Researcher: The target is a bacterial heme-binding protein, and the site is mostly loops, where exposed backbone and polar side chains lie among prolines and aromatic rings. How does a 73-residue helical minibinder satisfy the polar groups while covering the greasy ones?

The target sequence is: MSIVTSLTVAESKRLIAKGVAQADFVRRAMEEGTLAIGSGSTNGYVVEEITGEKFDKKTFVTGRTLPAGYSGPGFSYSHPDLVIRKGERLSIKAAEALSEMGPGDVYAKGVNALNYERKQAGVLIGHPTGGGVGAALGTVMARRICYLHPVGLEKSVSADLDEVAEALNADAAGQGPTLWVVPGCIFTEIEALRVLAGVETVPVAAGGIGGGEGAIWLGISGSSEQLDRAKGVIESVRGEPPFTGAE

The starting binder is: SEYEGMTVREELEARLQHFKDEQAGNDSDYVKDNIQEFIETMEFAIERAKAAEAAGKEDVMELMFQFYLNMRP

Modeller: Mainly through its second and third helices. Every structure and binding effect here comes from computation, not experiment. Each mutant is compared with the reference, the best binder so far.

Researcher: Binder T41, in helix 2, rests against target G126. Which direction does binding move with T41→F?

Modeller: Sharply downward, by prediction, and no reliable pose emerges. Threonine lies close to the target's backbone, probably leaving no room for a ring.

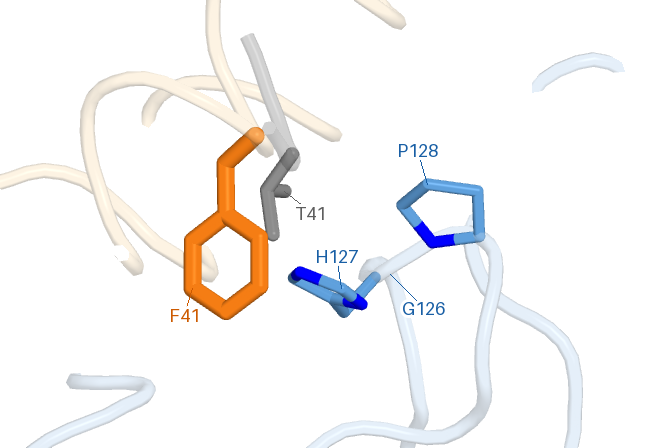
T41→F near target G126, H127 and P128, with the old side chain gray, the new one orange and target residues blue. The close-ups each come from a single predicted structure, whose polar contacts are dashed; a bond that most other predictions lack is treated as absent in the text.

Researcher: Binder N70, in helix 3, hydrogen-bonds to target L66's backbone. Would N70→K hurt binding?

Modeller: Yes, it's predicted to hurt. Lysine bonds to target A68's backbone instead, and binder Y68 loses its bond to target G126. A shorter, neutral side chain may fit this loop better.

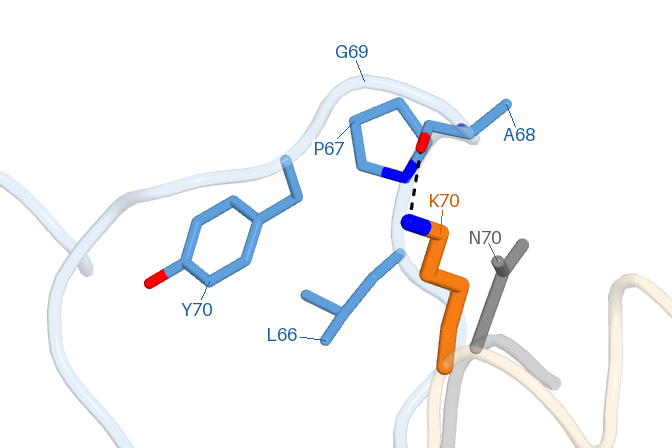
N70→K beside target L66, A68 and Y70.

Researcher: Binder F38 contacts target T62 and R64, while E40, F44 and R72 meet target H127, P128 and Y70 respectively. Does a mutant with F38→Y, E40→L, F44→V and R72→D bind less or more avidly?

Modeller: Much less avidly, in the model. Y38 adds hydrogen bonds, but L40 and D72 give up those to target H127 and Y70. New bonds evidently guarantee nothing, though no single substitution can be blamed.

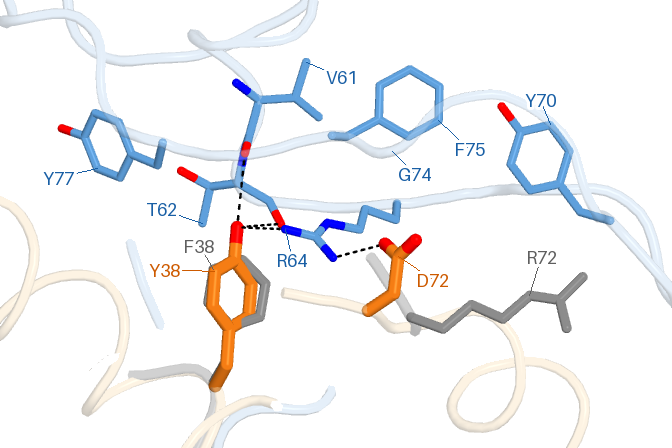
R72→D and F38→Y near target T62, R64 and Y70.

Researcher: Binder Y30 hydrogen-bonds to target D81 and Y68 to target G126's backbone; E37 and F44 lie on target H127 and P128. With Y30→I, E37→K, F44→Y and Y68→K, would the binder hold more firmly?

Modeller: No, far less firmly, the prediction says, with no trustworthy pose. Removing two interface tyrosines is a plausible cause, but the four effects are inseparable.

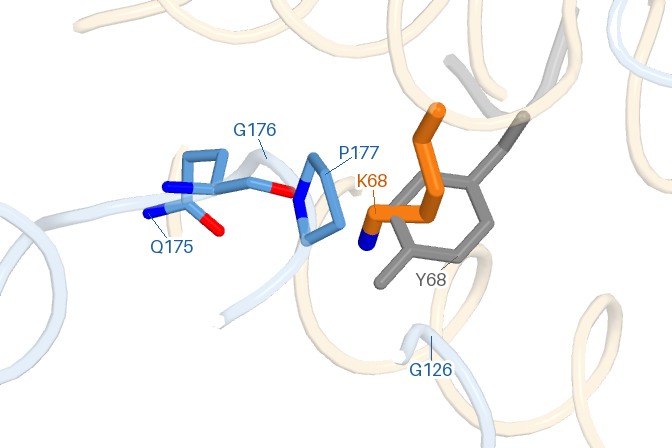
Y68→K, overlaid on the earlier pose, near target G126, Q175 and P177.

Researcher: Binder E37, F38, F67 and R72 touch target H127, R64, P177 and Y70 respectively. Do E37→K, F38→E, F67→Y and R72→M together weaken the interaction?

Modeller: Yes, the modelled interaction weakens. E38 forms a salt bridge with target R64, but the pose shifts, K37 only grazes target H127, and M72 leaves target Y70. Those losses may outweigh the charge pair.

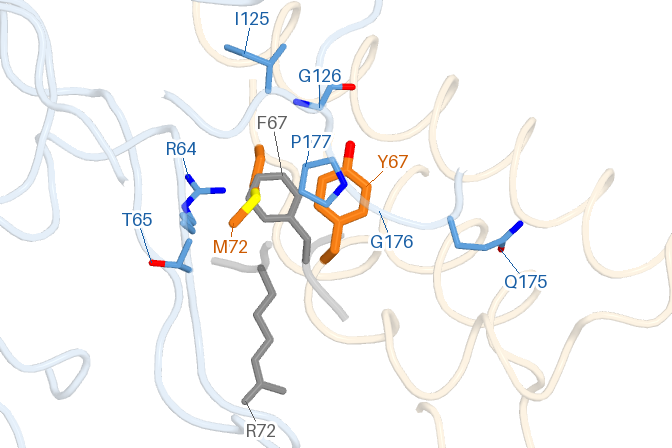
R72→M and F67→Y near target R64, G176 and P177, with the old binder overlaid on the new pose.

Researcher: Binder F44 sits on target P128 and N70 bonds to target L66. In the tail, M71 has no steady partner and P73 brushes target R64 and F75. Do F44→Y, N70→T, M71→Y and P73→N reduce affinity?

Modeller: No, predicted affinity seems steady. Y44 and T70 keep their partners, though T70 lacks the hydrogen bond, and N73 gains one to target R64. Gains and losses may cancel.

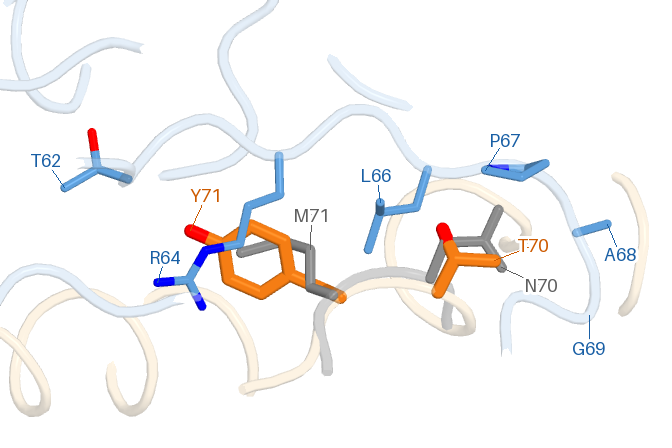
N70→T and M71→Y near target T62, R64 and L66.

Researcher: Binder Y30 bonds to target D81, and R48 to the backbone of target Q175 and G176; F19 and Q66 skim target R64 and A68. Where does binding go with F19→L, Y30→F, R48→A and Q66→S?

Modeller: Nowhere; the prediction stays flat. Those hydrogen bonds disappear, and L19 and S66 have no steady partners, but F30 nestles against target residues 77–80 and K93. Ring packing may matter more there than the hydroxyl.

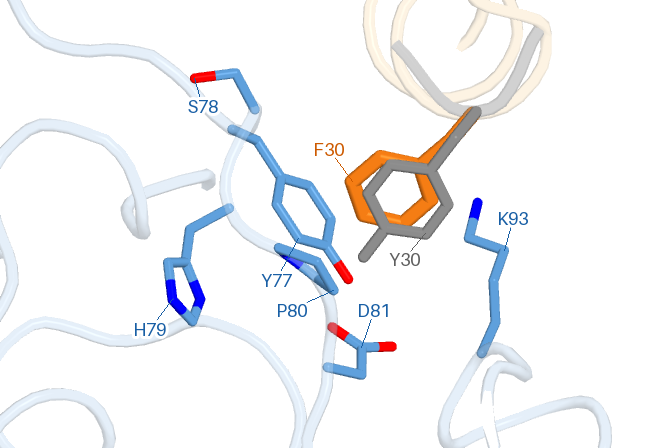
Y30→F among target Y77, P80, D81 and K93.

Researcher: Binder F38 lies against target T62 and R64, and M64 against target Q175; D29 and M71 make no steady contact. Would D29→E, F38→L, M64→N and M71→I hurt?

Modeller: No, they should help, according to the model, and this mutant becomes the reference. N64 hydrogen-bonds to target Q175, L38 loosens its contacts, and E29 and I71 stay clear of the target. Pairing two amides is an attractive explanation, but the credit belongs to the set.

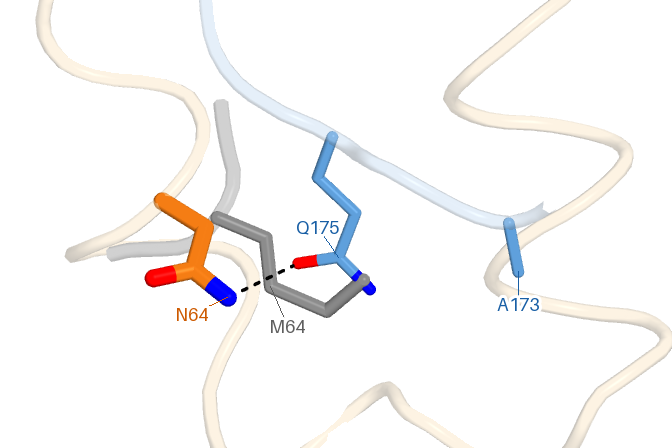
M64→N beside target A173 and Q175.

Researcher: Binder F19, in helix 1, only grazes target R64. Does F19→M bind less or more avidly than the new reference?

Modeller: Less avidly, as computed. Methionine makes no steady target contact, and binder N64 loses its bond to target Q175. The effect may be indirect, through packing between the binder's helices.

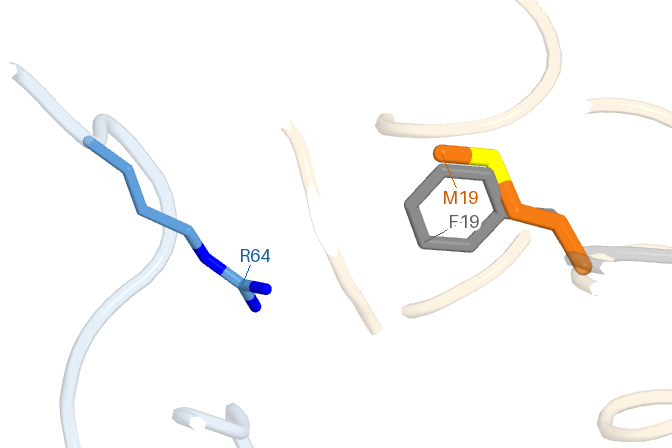
F19→M near target R64.

Researcher: Binder N34 bonds to target Y77 and K93, N64 to target Q175, and N70 to target L66; V60 brushes target Q175. Would N34→D, V60→A, N64→D and N70→K give a firmer hold?

Modeller: No, a much weaker one is predicted. The pose shifts, D34 pairs with target R64, and D64 and K70 lose the bonds to target Q175 and L66. Charging three neutral amides may upset their fit, and N70→K is already unfavorable alone.

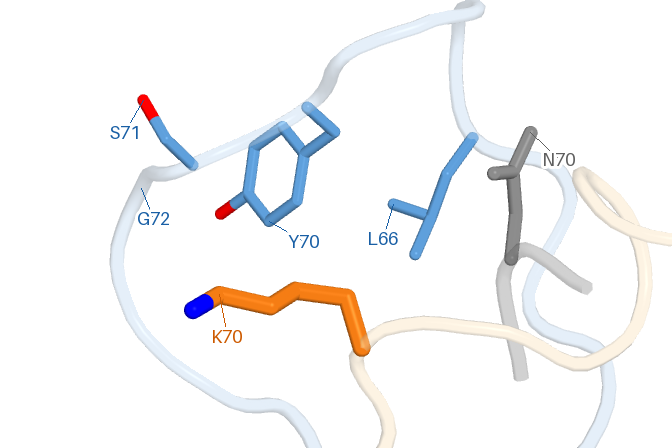
N70→K near target L66 and Y70, with the old binder overlaid on the new pose.

Researcher: Binder Q66, in helix 3, lightly touches target A68. Does Q66→I weaken the interaction?

Modeller: Yes, greatly, in the prediction. Isoleucine just reaches target L66, while binder N64, F67 and Y68 each lose a contact. A side chain branching near the backbone may disturb how this helix sits.

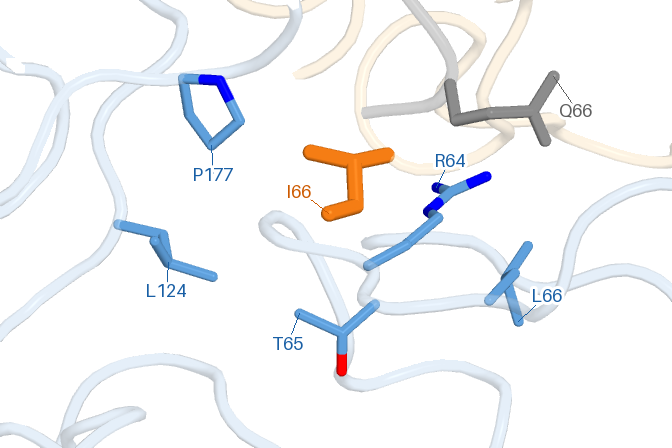
Q66→I near target R64, L66 and L124, with the old binder overlaid on the new pose.

Researcher: Binder F44 covers target P128. Does F44→M reduce affinity?

Modeller: No, computed affinity holds steady. Methionine spreads across target G126, H127 and P128, so flexible nonpolar bulk apparently serves as well as a ring. The reference stays.

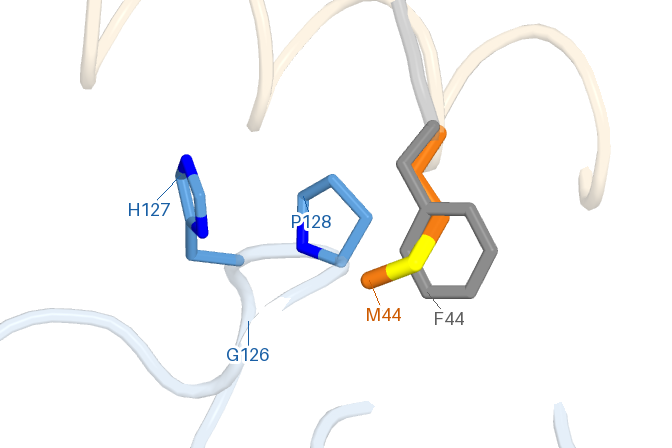
F44→M against target G126, H127 and P128.

Researcher: Binder E40 hydrogen-bonds to target H127. Which way does E40→Y move binding?

Modeller: Neither way, by prediction. Tyrosine lies on target P128, while binder E37 takes up a bond to the histidine, perhaps compensating.

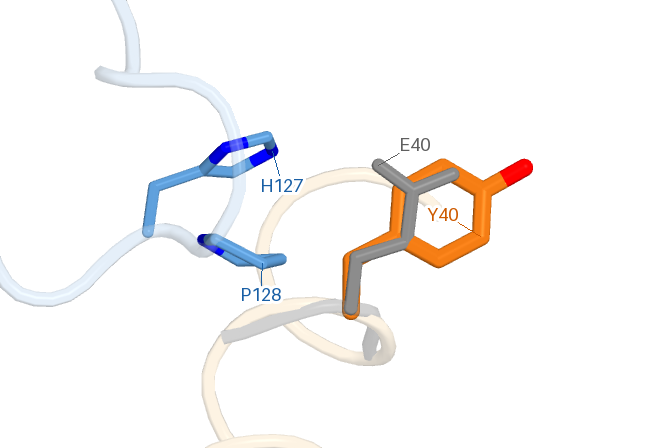
E40→Y beside target H127 and P128.

Researcher: Binder E37 rests on target H127. Would E37→F hurt?

Modeller: No, the model suggests no real effect. The ring reaches target T62, H127 and G131, but binder N34 and T41 lose contacts with target K93 and G126. The acid seems dispensable.

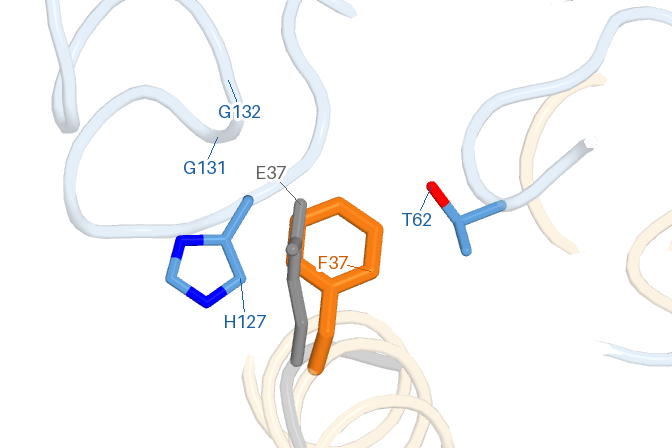
E37→F among target T62, H127 and G131.

Researcher: Binder K57 skims target A173 and Q175, F65 contacts target Q175, F67 sits against target T65, L124 and P177, and R72 bonds to target R64 and Y70. Is binding less or more avid with K57→G, F65→Y, F67→M and R72→Q?

Modeller: Less avid, as modelled. Y65 loses its contact, M67 leaves target L124, and Q72 moves onto target L124 and P177. That rearrangement may be costly, but the cause isn't isolated.

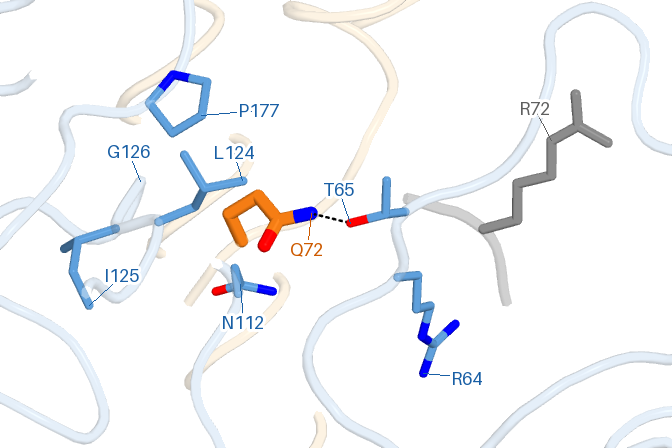
R72→Q near target T65, L124 and P177, with the old binder overlaid on the new pose.

Researcher: Would the binder hold more firmly with E40→Q, where the glutamate bonds to target H127?

Modeller: No, it's expected to hold about as firmly. Glutamine keeps the hydrogen bond, suggesting the charge is unnecessary.

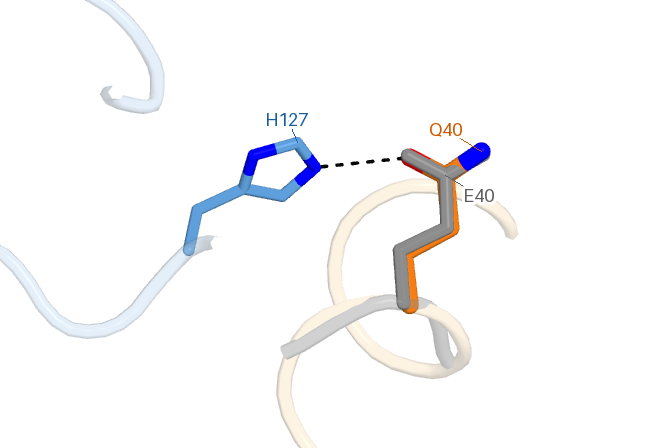
E40→Q beside target H127.

Researcher: Binder F67 packs against target T65, L124 and P177. Does F67→I alone weaken the interaction?

Modeller: Yes, the predicted interaction weakens. Isoleucine only skims target R64, T65 and L66, and binder N70 loses its bond to target L66. The ring's reach and shape probably matter beyond simple greasiness.

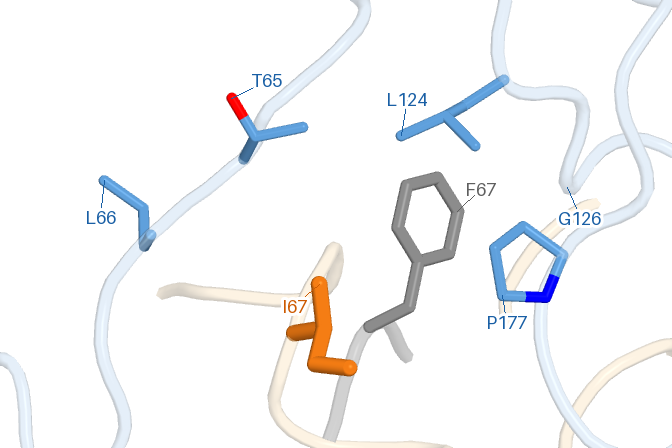
F67→I near target T65, L124 and P177.

Researcher: Binder P73, the C-terminal residue, brushes target R64 and F75. Does P73→F reduce affinity?

Modeller: No, predicted affinity increases, and the substitution is kept. Phenylalanine settles on target S76 and Y77, and binder L38 also meets that tyrosine. The ring probably covers surface that proline cannot reach.

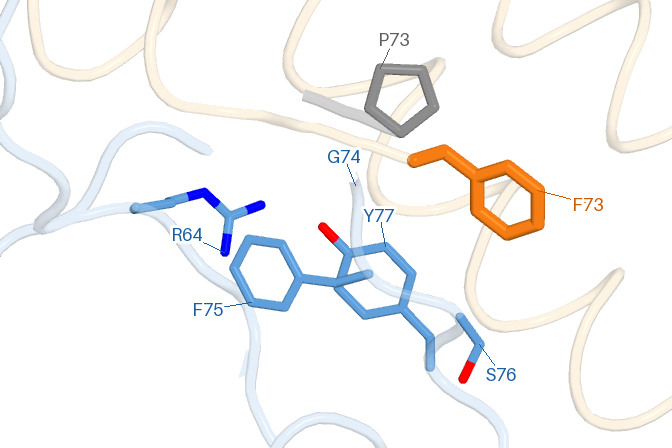
P73→F near target F75, S76 and Y77.

Researcher: Which design is best overall?

Modeller: That one, carrying D29→E, F38→L, M64→N, M71→I and P73→F. It is predicted to bind far better than the start, with a confidently modelled interface.

Its sequence is: SEYEGMTVREELEARLQHFKDEQAGNDSEYVKDNIQELIETMEFAIERAKAAEAAGKEDVMELNFQFYLNIRF

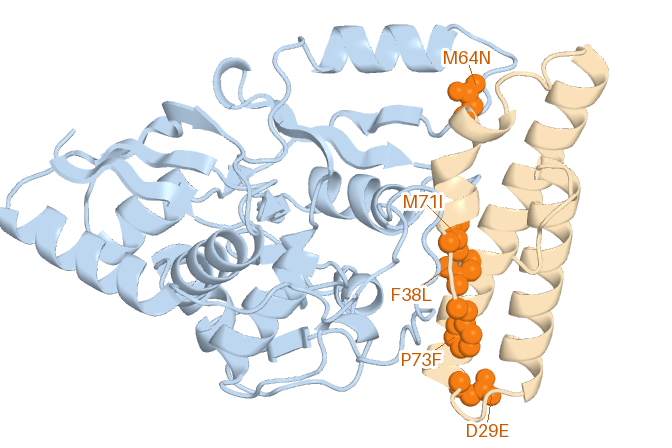
The final complex, with the target pale blue, the binder pale orange and changed side chains as orange spheres.

Researcher: What does this target want from a binder?

Modeller: The predictions favor aromatic rings at binder 67, against target L124 and P177, and at 73, against target S76 and Y77. With less isolated evidence, they favor rings at binder 30, near target P80, and 68, near target G126. Neutral amides seem to suit binder 34, 64 and 70, bonding to target Y77, Q175 and L66. Binder 37, 40 and 44, facing target H127 and P128, tolerate the single substitutions tried.

They disfavor a bulky ring at binder 41, lysine at 70, isoleucine at 66 or 67, and methionine at 19. Even binder residues with little target contact, such as F19 and Q66, need care.